The target is a zinc-binding protein of the CMP/dCMP deaminase family.

Target sequence: MRPSWDEYFMMVVDVVKTRSTCLRRQVGAVIVKDKHIISTGYNGAPTGLKHCEEVGCMRENLNIPSGERHELCRGTHAEQNAIIQAALNGVSTKDATIYVSASPCSMCAKMIINAGIKRVVYEGDYPDKLSFEYFKEATIEVVKIDR

The starting design is an 81-residue minibinder: GAEDYPEEFFRDMEDHMEDFVLNILAQDHGFLLPPRGSNRRDRRRARRRKLRSLSPAIQRDAEELFRAMRRKMMRWIRASQ

Predicted complex (target, then binder):
Amino acid sequence: MRPSWDEYFMMVVDVVKTRSTCLRRQVGAVIVKDKHIISTGYNGAPTGLKHCEEVGCMRENLNIPSGERHELCRGTHAEQNAIIQAALNGVSTKDATIYVSASPCSMCAKMIINAGIKRVVYEGDYPDKLSFEYFKEATIEVVKIDR
Amino acid sequence: GAEDYPEEFFRDMEDHMEDFVLNILAQDHGFLLPPRGSNRRDRRRARRRKLRSLSPAIQRDAEELFRAMRRKMMRWIRASQ
Repeated sequence: MRPSWDEYFMMVVDVVKTRSTCLRRQVGAVIVKDKHIISTGYNGAPTGLKHCEEVGCMRENLNIPSGERHELCRGTHAEQNAIIQAALNGVSTKDATIYVSASPCSMCAKMIINAGIKRVVYEGDYPDKLSFEYFKEATIEVVKIDR
Repeated sequence: GAEDYPEEFFRDMEDHMEDFVLNILAQDHGFLLPPRGSNRRDRRRARRRKLRSLSPAIQRDAEELFRAMRRKMMRWIRASQ
């Protein structure tokens, strides 16, 4: 038996996330259209900024609890980076599927919707209520993959 | 067994590996992907030319990523037999 396409692309996500420079959580994303990978992304500091491995994590240095004050993190989310990489290289994400090793937050959900992405495959905790409501309202298919 | 995997799957897998490796390295090192060619052969040639143009250190990163993905896929195939 071969892996399903979703299982295969999630294996690619597993490799992508190993490049993450986040000290707290490594996340990867892969955008696919017509069975072709059009972009990838991992969470980390924007290109040209020092990574958290070099300067430390501001949220840890200020003893901020997990899941709070994400605006203090210099890193960009994996989903954001995948969408931006497609834009940087002039490749449309319209009608694509995004594979992510974490459930998207509400901010990333809005970006995914406006990128024209129609299907989200994720691993990890169920998306928060707001993200789920946004995807449902936008008629985006959401699939949790269990591994 | 091996007959469970059609020929186009393995061909597509190699193209996917070249694509995702370049995508990862583009984020790592801040370069643009090569222009997309008009056919599979031209696209593959462009990717390989791009890979050869990168510094030796980046090429070693590429080799490590290829190996990591190949190992993960082979483990999955064996586990599913």

The site takes in the target's N-terminal loop (M1 to P3), the helix that follows (including W5, Y8, M11, V12, V15 and R19), a strand from H36 to Y42, and a helical patch bearing N81, Q85, L88 and N89. All structures and outcomes described here are computed rather than measured. Each mutant is built on, and compared with, the best design so far, called the parent.

## F20I+D28E

With F20I+D28E, interaction with the target is predicted to be favoured, and this mutant becomes the parent. Both changes lie in binder helix 1. I20 keeps the phenylalanine's contacts with target V12 and I37 but gives up V15. E28 preserves the salt bridge to target R19 and still rests against Y42, though without the hydrogen bond. Nearby, binder N23 and Q27 gain hydrogen bonds to target T40 and T47, so the helix may sit better overall. Neither change can be credited alone.

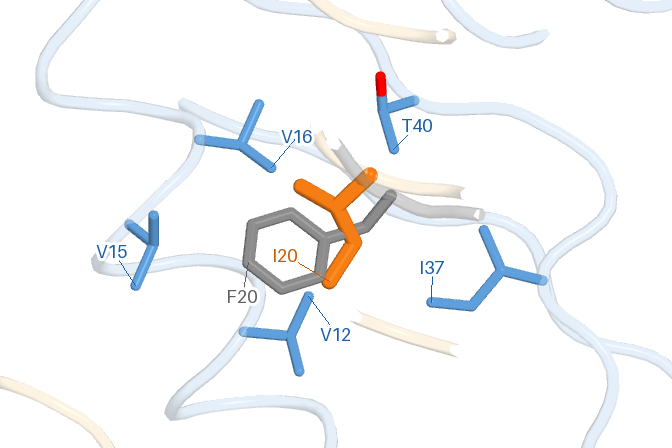
F20I among target V12, V15, V16, I37 and T40, with the old side chain gray, the new one orange and target residues blue. The close-ups each come from a single predicted structure, whose polar contacts are dashed; the description keeps to bonds found in a majority of the models.

## D19E+L32R+L33I+M73S

The binder with D19E+L32R+L33I+M73S is a weaker predicted hit than the parent. E19 adds a hydrogen bond to the backbone of target I37, and R32 stays against target L88. However, loop residue I33 lacks the backbone hydrogen bond that leucine makes to target N89, and the small, polar S73 in helix 3 no longer reaches target M11. These losses plausibly outweigh the gain.

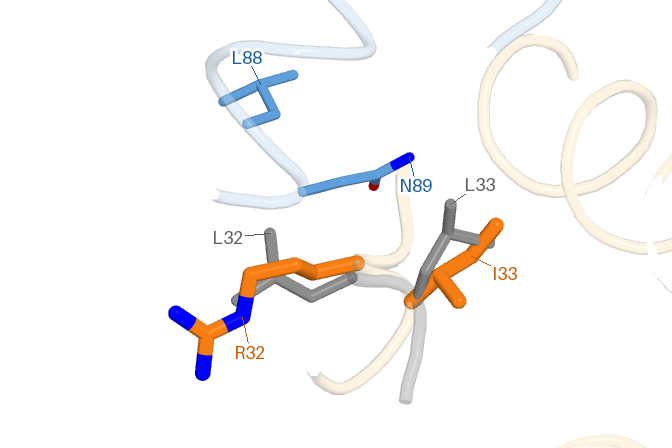
L32R and L33I beside target L88 and N89.

## F9R+A26I+E28K+L33V

Following F9R+A26I+E28K+L33V, the modelled complex is less stable. In helix 1, R9 trades aromatic packing against target W5 and Y8 for a positive charge near target R2, while K28 replaces the salt bridge to target R19 with another like-charge pairing. V33 loses target N89, and I26, like the alanine, only grazes the surface. Repulsion and lost packing probably both contribute.

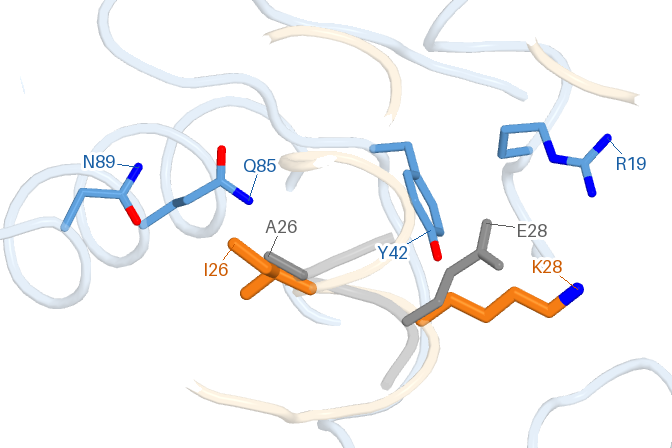
E28K and A26I with target R19, Y42, Q85 and N89.

## I24S

Under I24S, the predicted interaction is essentially unaffected, and the parent is kept. This helix 1 isoleucine lies against target V16 and R19, which serine merely brushes. Binder L65 picks up contact with target R19, perhaps compensating.

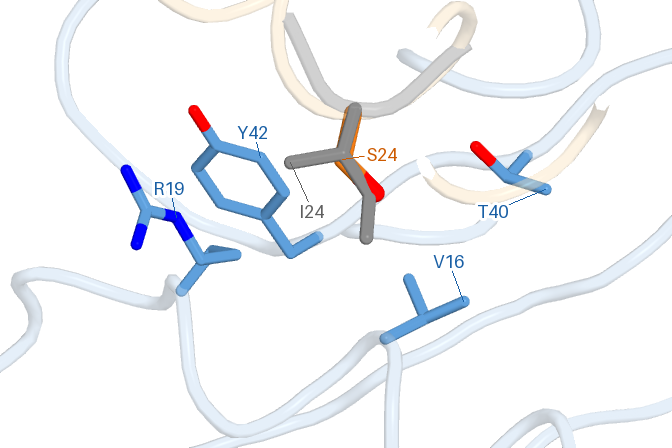
I24S near target V16, R19, T40 and Y42.

## N23G

The N23G binder is a stronger predicted hit and becomes the parent. The asparagine in helix 1 contacts target S39 and T40 and hydrogen-bonds to the T40 backbone; glycine instead bonds through its own backbone to target Q85. Binder D19 and L33 also gain packing against target I37 and Q85, respectively. Removing the side chain may let the helix settle closer, despite glycine's low helix propensity.

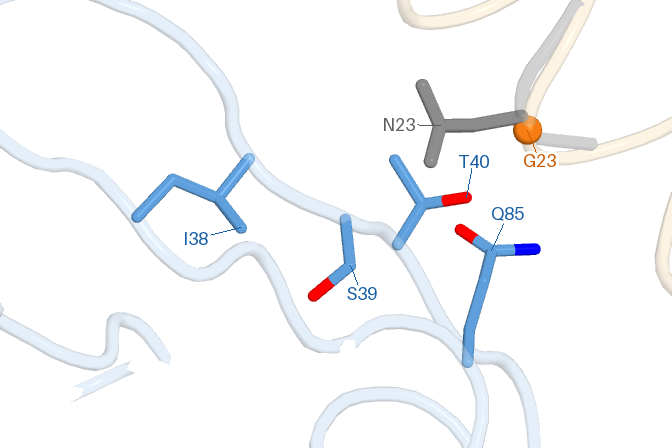
N23G with target I38, S39, T40 and Q85.

## F9K+D19P+E28Q+L65K

Following F9K+D19P+E28Q+L65K, the complex is predicted to be far less stable. The binder cannot be placed reliably, so its new contacts are unknown. In the parent, F9 covers target W5 and Y8, D19 meets target I37, and E28 and L65 engage target R19. The changes remove an aromatic ring and the salt-bridging charge, put lysine where leucine meets arginine, and introduce proline into helix 1. Any of these could be costly.

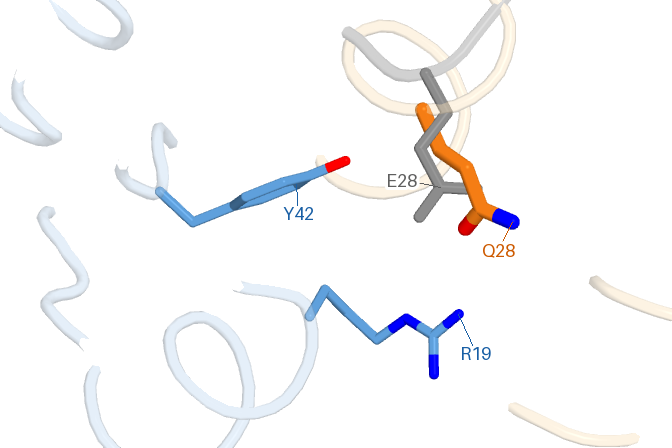
E28Q with target R19 and Y42.

## P6N+L32T

With P6N+L32T, interaction is expected to be about the same, so the parent stays. Both positions are in binder loops. N6 loses only a glancing contact with target R2, and T32 still meets target L88, suggesting that this contact does not require a full leucine.

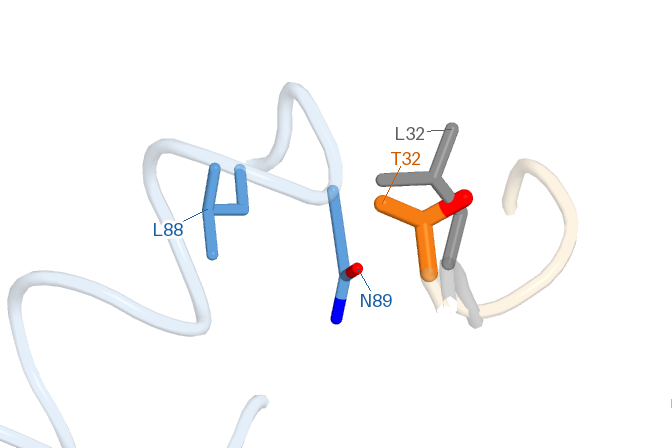
L32T beside target L88 and N89.

## F9A+W76L

The binder with F9A+W76L is a weaker predicted hit than the parent. Alanine is too short to reach target W5 and Y8, whereas L76 in helix 3 retains the tryptophan's partners, target P3, Y8 and M11. Loss of the F9 ring is therefore the likelier cause, although the smaller leucine may contribute.

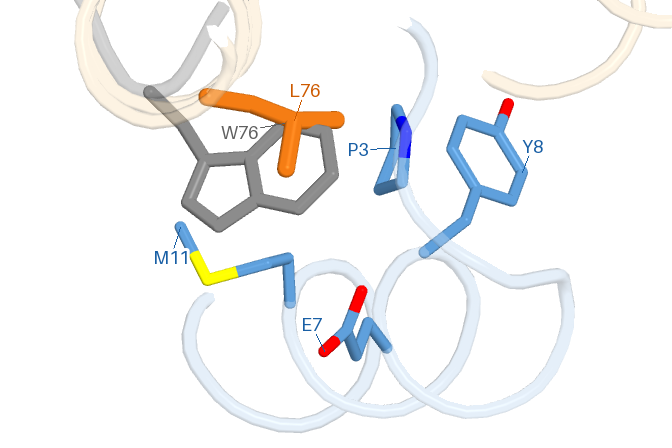
W76L among target P3, E7, Y8 and M11.

## I20M+E28D+L32G+W76R

After I20M+E28D+L32G+W76R, the modelled complex is about equally stable, and the changes are not kept. M20 retains target V12 and exchanges I37 for V15, while D28 maintains the salt bridge to target R19. G32 loses target L88. R76 gives up target Y8 but forms a salt bridge with E7 and a hydrogen bond to the M1 backbone. Gains and losses appear to cancel.

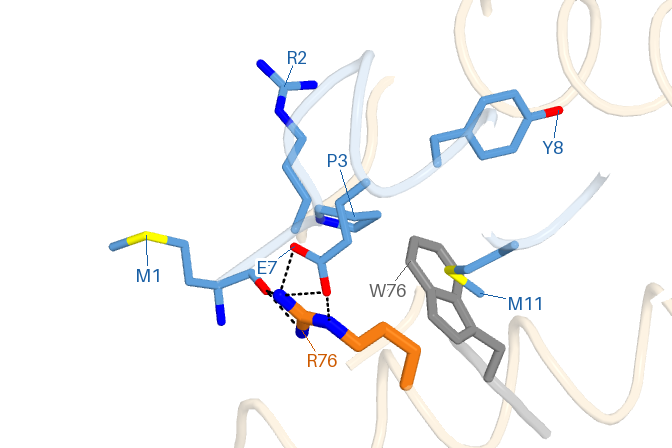
W76R with target M1, R2, P3, E7, Y8 and M11.

## Y5N

Under Y5N, predicted binding is largely unaffected, and the parent stands. The tyrosine in the binder's N-terminal loop rests on target P3, whereas asparagine makes no lasting contact. This peripheral packing seems to contribute little.

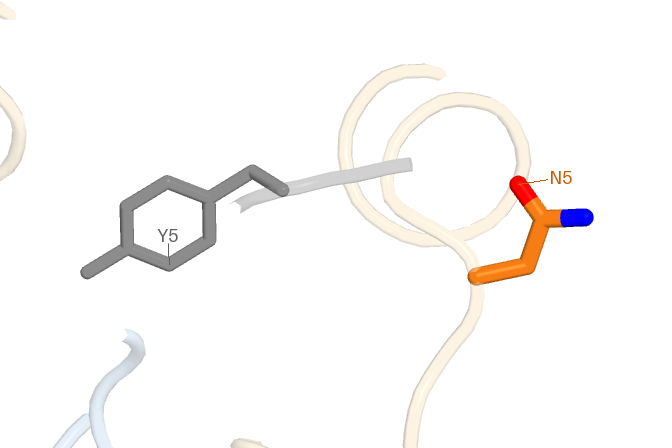
Y5N, with the old binder laid onto the new pose.

## M69F+Q81N

The M69F+Q81N binder is a stronger predicted hit and becomes the parent. In helix 3, methionine touches only target V15, while phenylalanine spans V12 and V15. Binder I20 also gains contacts with target V15, V16 and T40. The binder's last residue has no steady contact before or after, so fuller packing of the valine patch by the ring is the probable explanation.

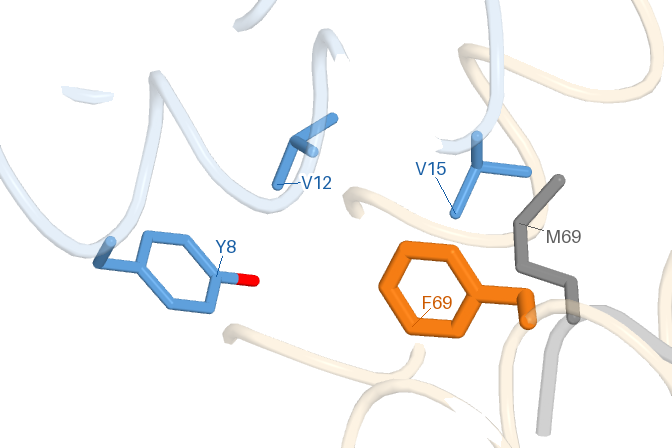
M69F with target Y8, V12 and V15.

## H29Y+F66Y

Following H29Y+F66Y, the computed complex is about as stable as the parent's, and neither change is kept. These positions, in binder helices 1 and 3, make no steady contact with the target in either form, so the added hydroxyls have no evident partner there.

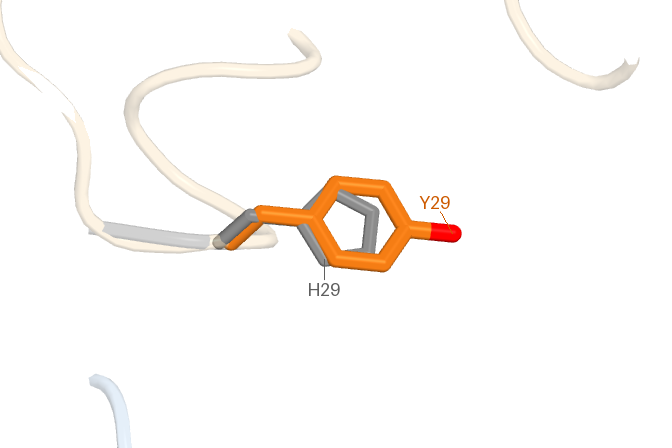
H29Y, with no target residue close enough to draw.

## R11Q

With R11Q, interaction is predicted to be essentially unaffected, and the parent remains. Neither arginine nor glutamine at this helix 1 position engages the target, consistent with the charge being dispensable.

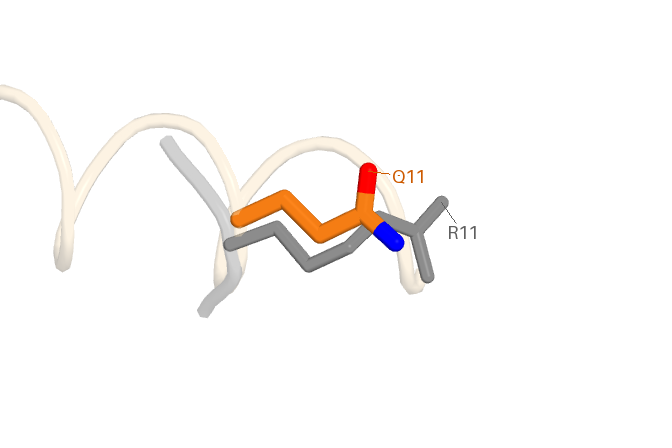
R11Q, with no target residue in range.

## R11Q+I24S+K72M+R75D

The binder with R11Q+I24S+K72M+R75D is a stronger predicted hit, and all four changes are carried forward. Positions 11 and 75 stay clear of the target, and S24 again loosens contact with target V16 and R19. In helix 3, M72 keeps only target V15 of the lysine's partners M11, D14 and V15. Binder F69 shifts from target V12 to R19, and binder M13 gains target Y8.

R11Q and I24S are each neutral alone, the latter on an earlier parent, which points tentatively to K72M or R75D. Methionine may suit the hydrophobic surface better than lysine, but the contacts do not clearly explain the gain.

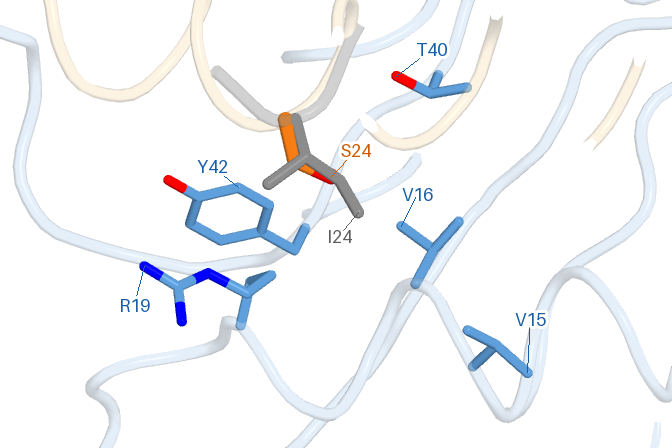
I24S near target V15, V16, R19, T40 and Y42.

## M13V+F69L

Following M13V+F69L, the modelled complex is far less stable. V13 in helix 1 still touches target Y8, and L69 keeps target V15 but loses R19. The effects spread: binder F9 parts from target Y8, and binder I20 from target V15 and V16. The two smaller side chains may undermine hydrophobic packing across both binder helices, though their shares cannot be separated.

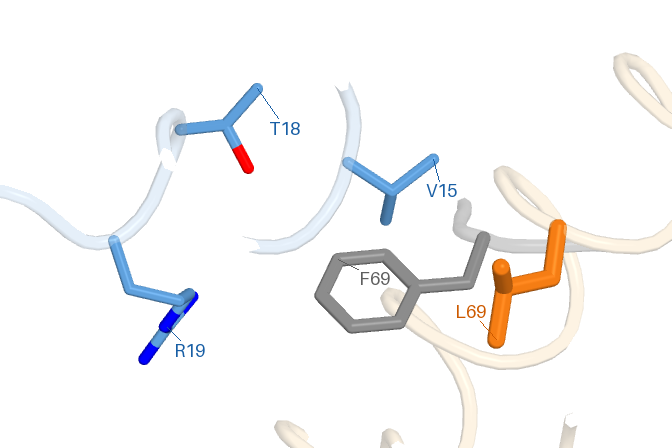
F69L with target V15, T18 and R19.

## M73F+S80W

Under M73F+S80W, predicted interaction is about unchanged, and the parent is retained. Both changes enlarge helix 3 side chains. F73 adds target V12 and V15 to the methionine's Y8 and M11, and W80 lies against target R2 and P3, whereas serine only skims M1. The contacts do not reveal why this extra packing brings no benefit.

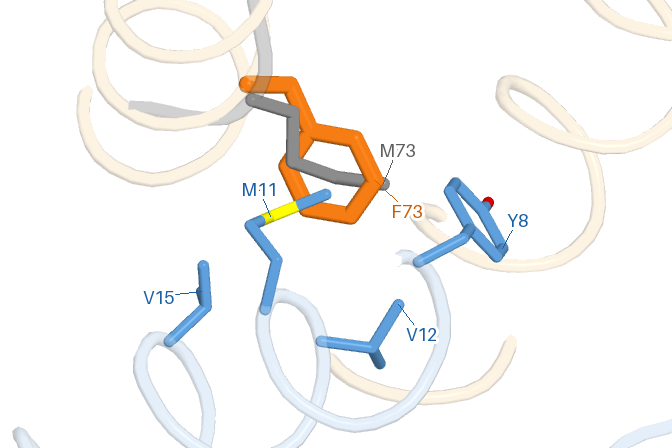
M73F among target Y8, M11, V12 and V15.

## E28D+F69M

The E28D+F69M binder is a weaker predicted hit than the parent. Both changes restore starting residues. D28 keeps the salt bridge to target R19, while M69 holds target V15 but loses the ring's contact with R19. The other mutants at position 69 suggest that losing phenylalanine is the main cost, though the shorter acid may also matter.

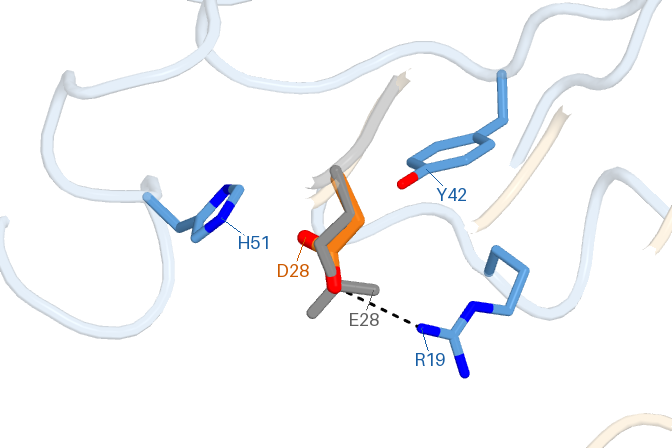
E28D with target R19, Y42 and H51.

## R36H

Following R36H, the complex is predicted to be about equally stable, and the change is not adopted. The binder's loop arginine only brushes target H36, I37 and I38, while histidine settles against target V91. This exchange at the edge of the site appears to matter little.

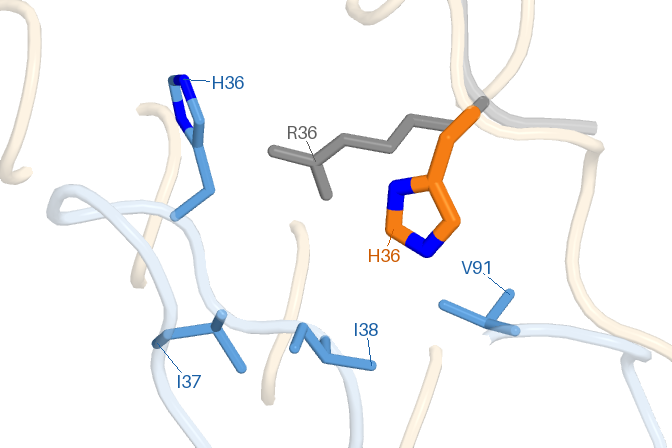
Binder R36H with target H36, I37, I38 and V91.

## The final design

The best design carries R11Q+F20I+N23G+I24S+D28E+M69F+K72M+R75D+Q81N. It is predicted to bind far better than the starting design, and its interface is modelled with confidence.

Final sequence: GAEDYPEEFFQDMEDHMEDIVLGSLAQEHGFLLPPRGSNRRDRRRARRRKLRSLSPAIQRDAEELFRAFRRMMMDWIRASN

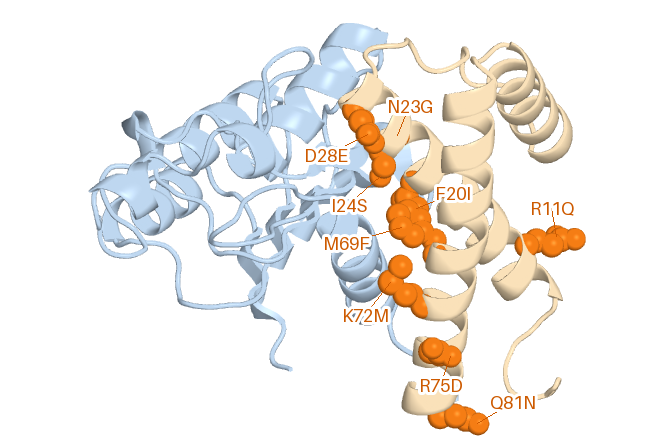
The final complex, with the target pale blue, the binder pale orange and side chains that differ from the start as orange spheres.

The predictions favour a binder that covers the target's first helix with hydrophobic side chains from two helices. Aromatic rings appear most valuable at binder position 9, against target W5 and Y8, and at 69, against target V15 and R19. Binder M13, I20, M72, M73 and W76 complete this surface. Glycine is preferred to asparagine at binder position 23, the only gain traced to a single change.

The favoured polar contacts are an acid at binder position 28 opposite target R19, and hydrogen bonds from binder H16 to target Y8, from binder Q27 to the target Y42 backbone, and from the binder L33 backbone to target N89. Binder positions 5, 6, 11, 24, 29, 32, 36 and 66 each tolerate substitution, and extra bulk at 73 and 80 brings no predicted gain. Although the evidence comes from combined changes, the predictions argue against positive charge near target R2 or R19, loss of the ring at binder position 9 or 69, β-branched residues at 33, a small polar residue at 73, and proline within helix 1.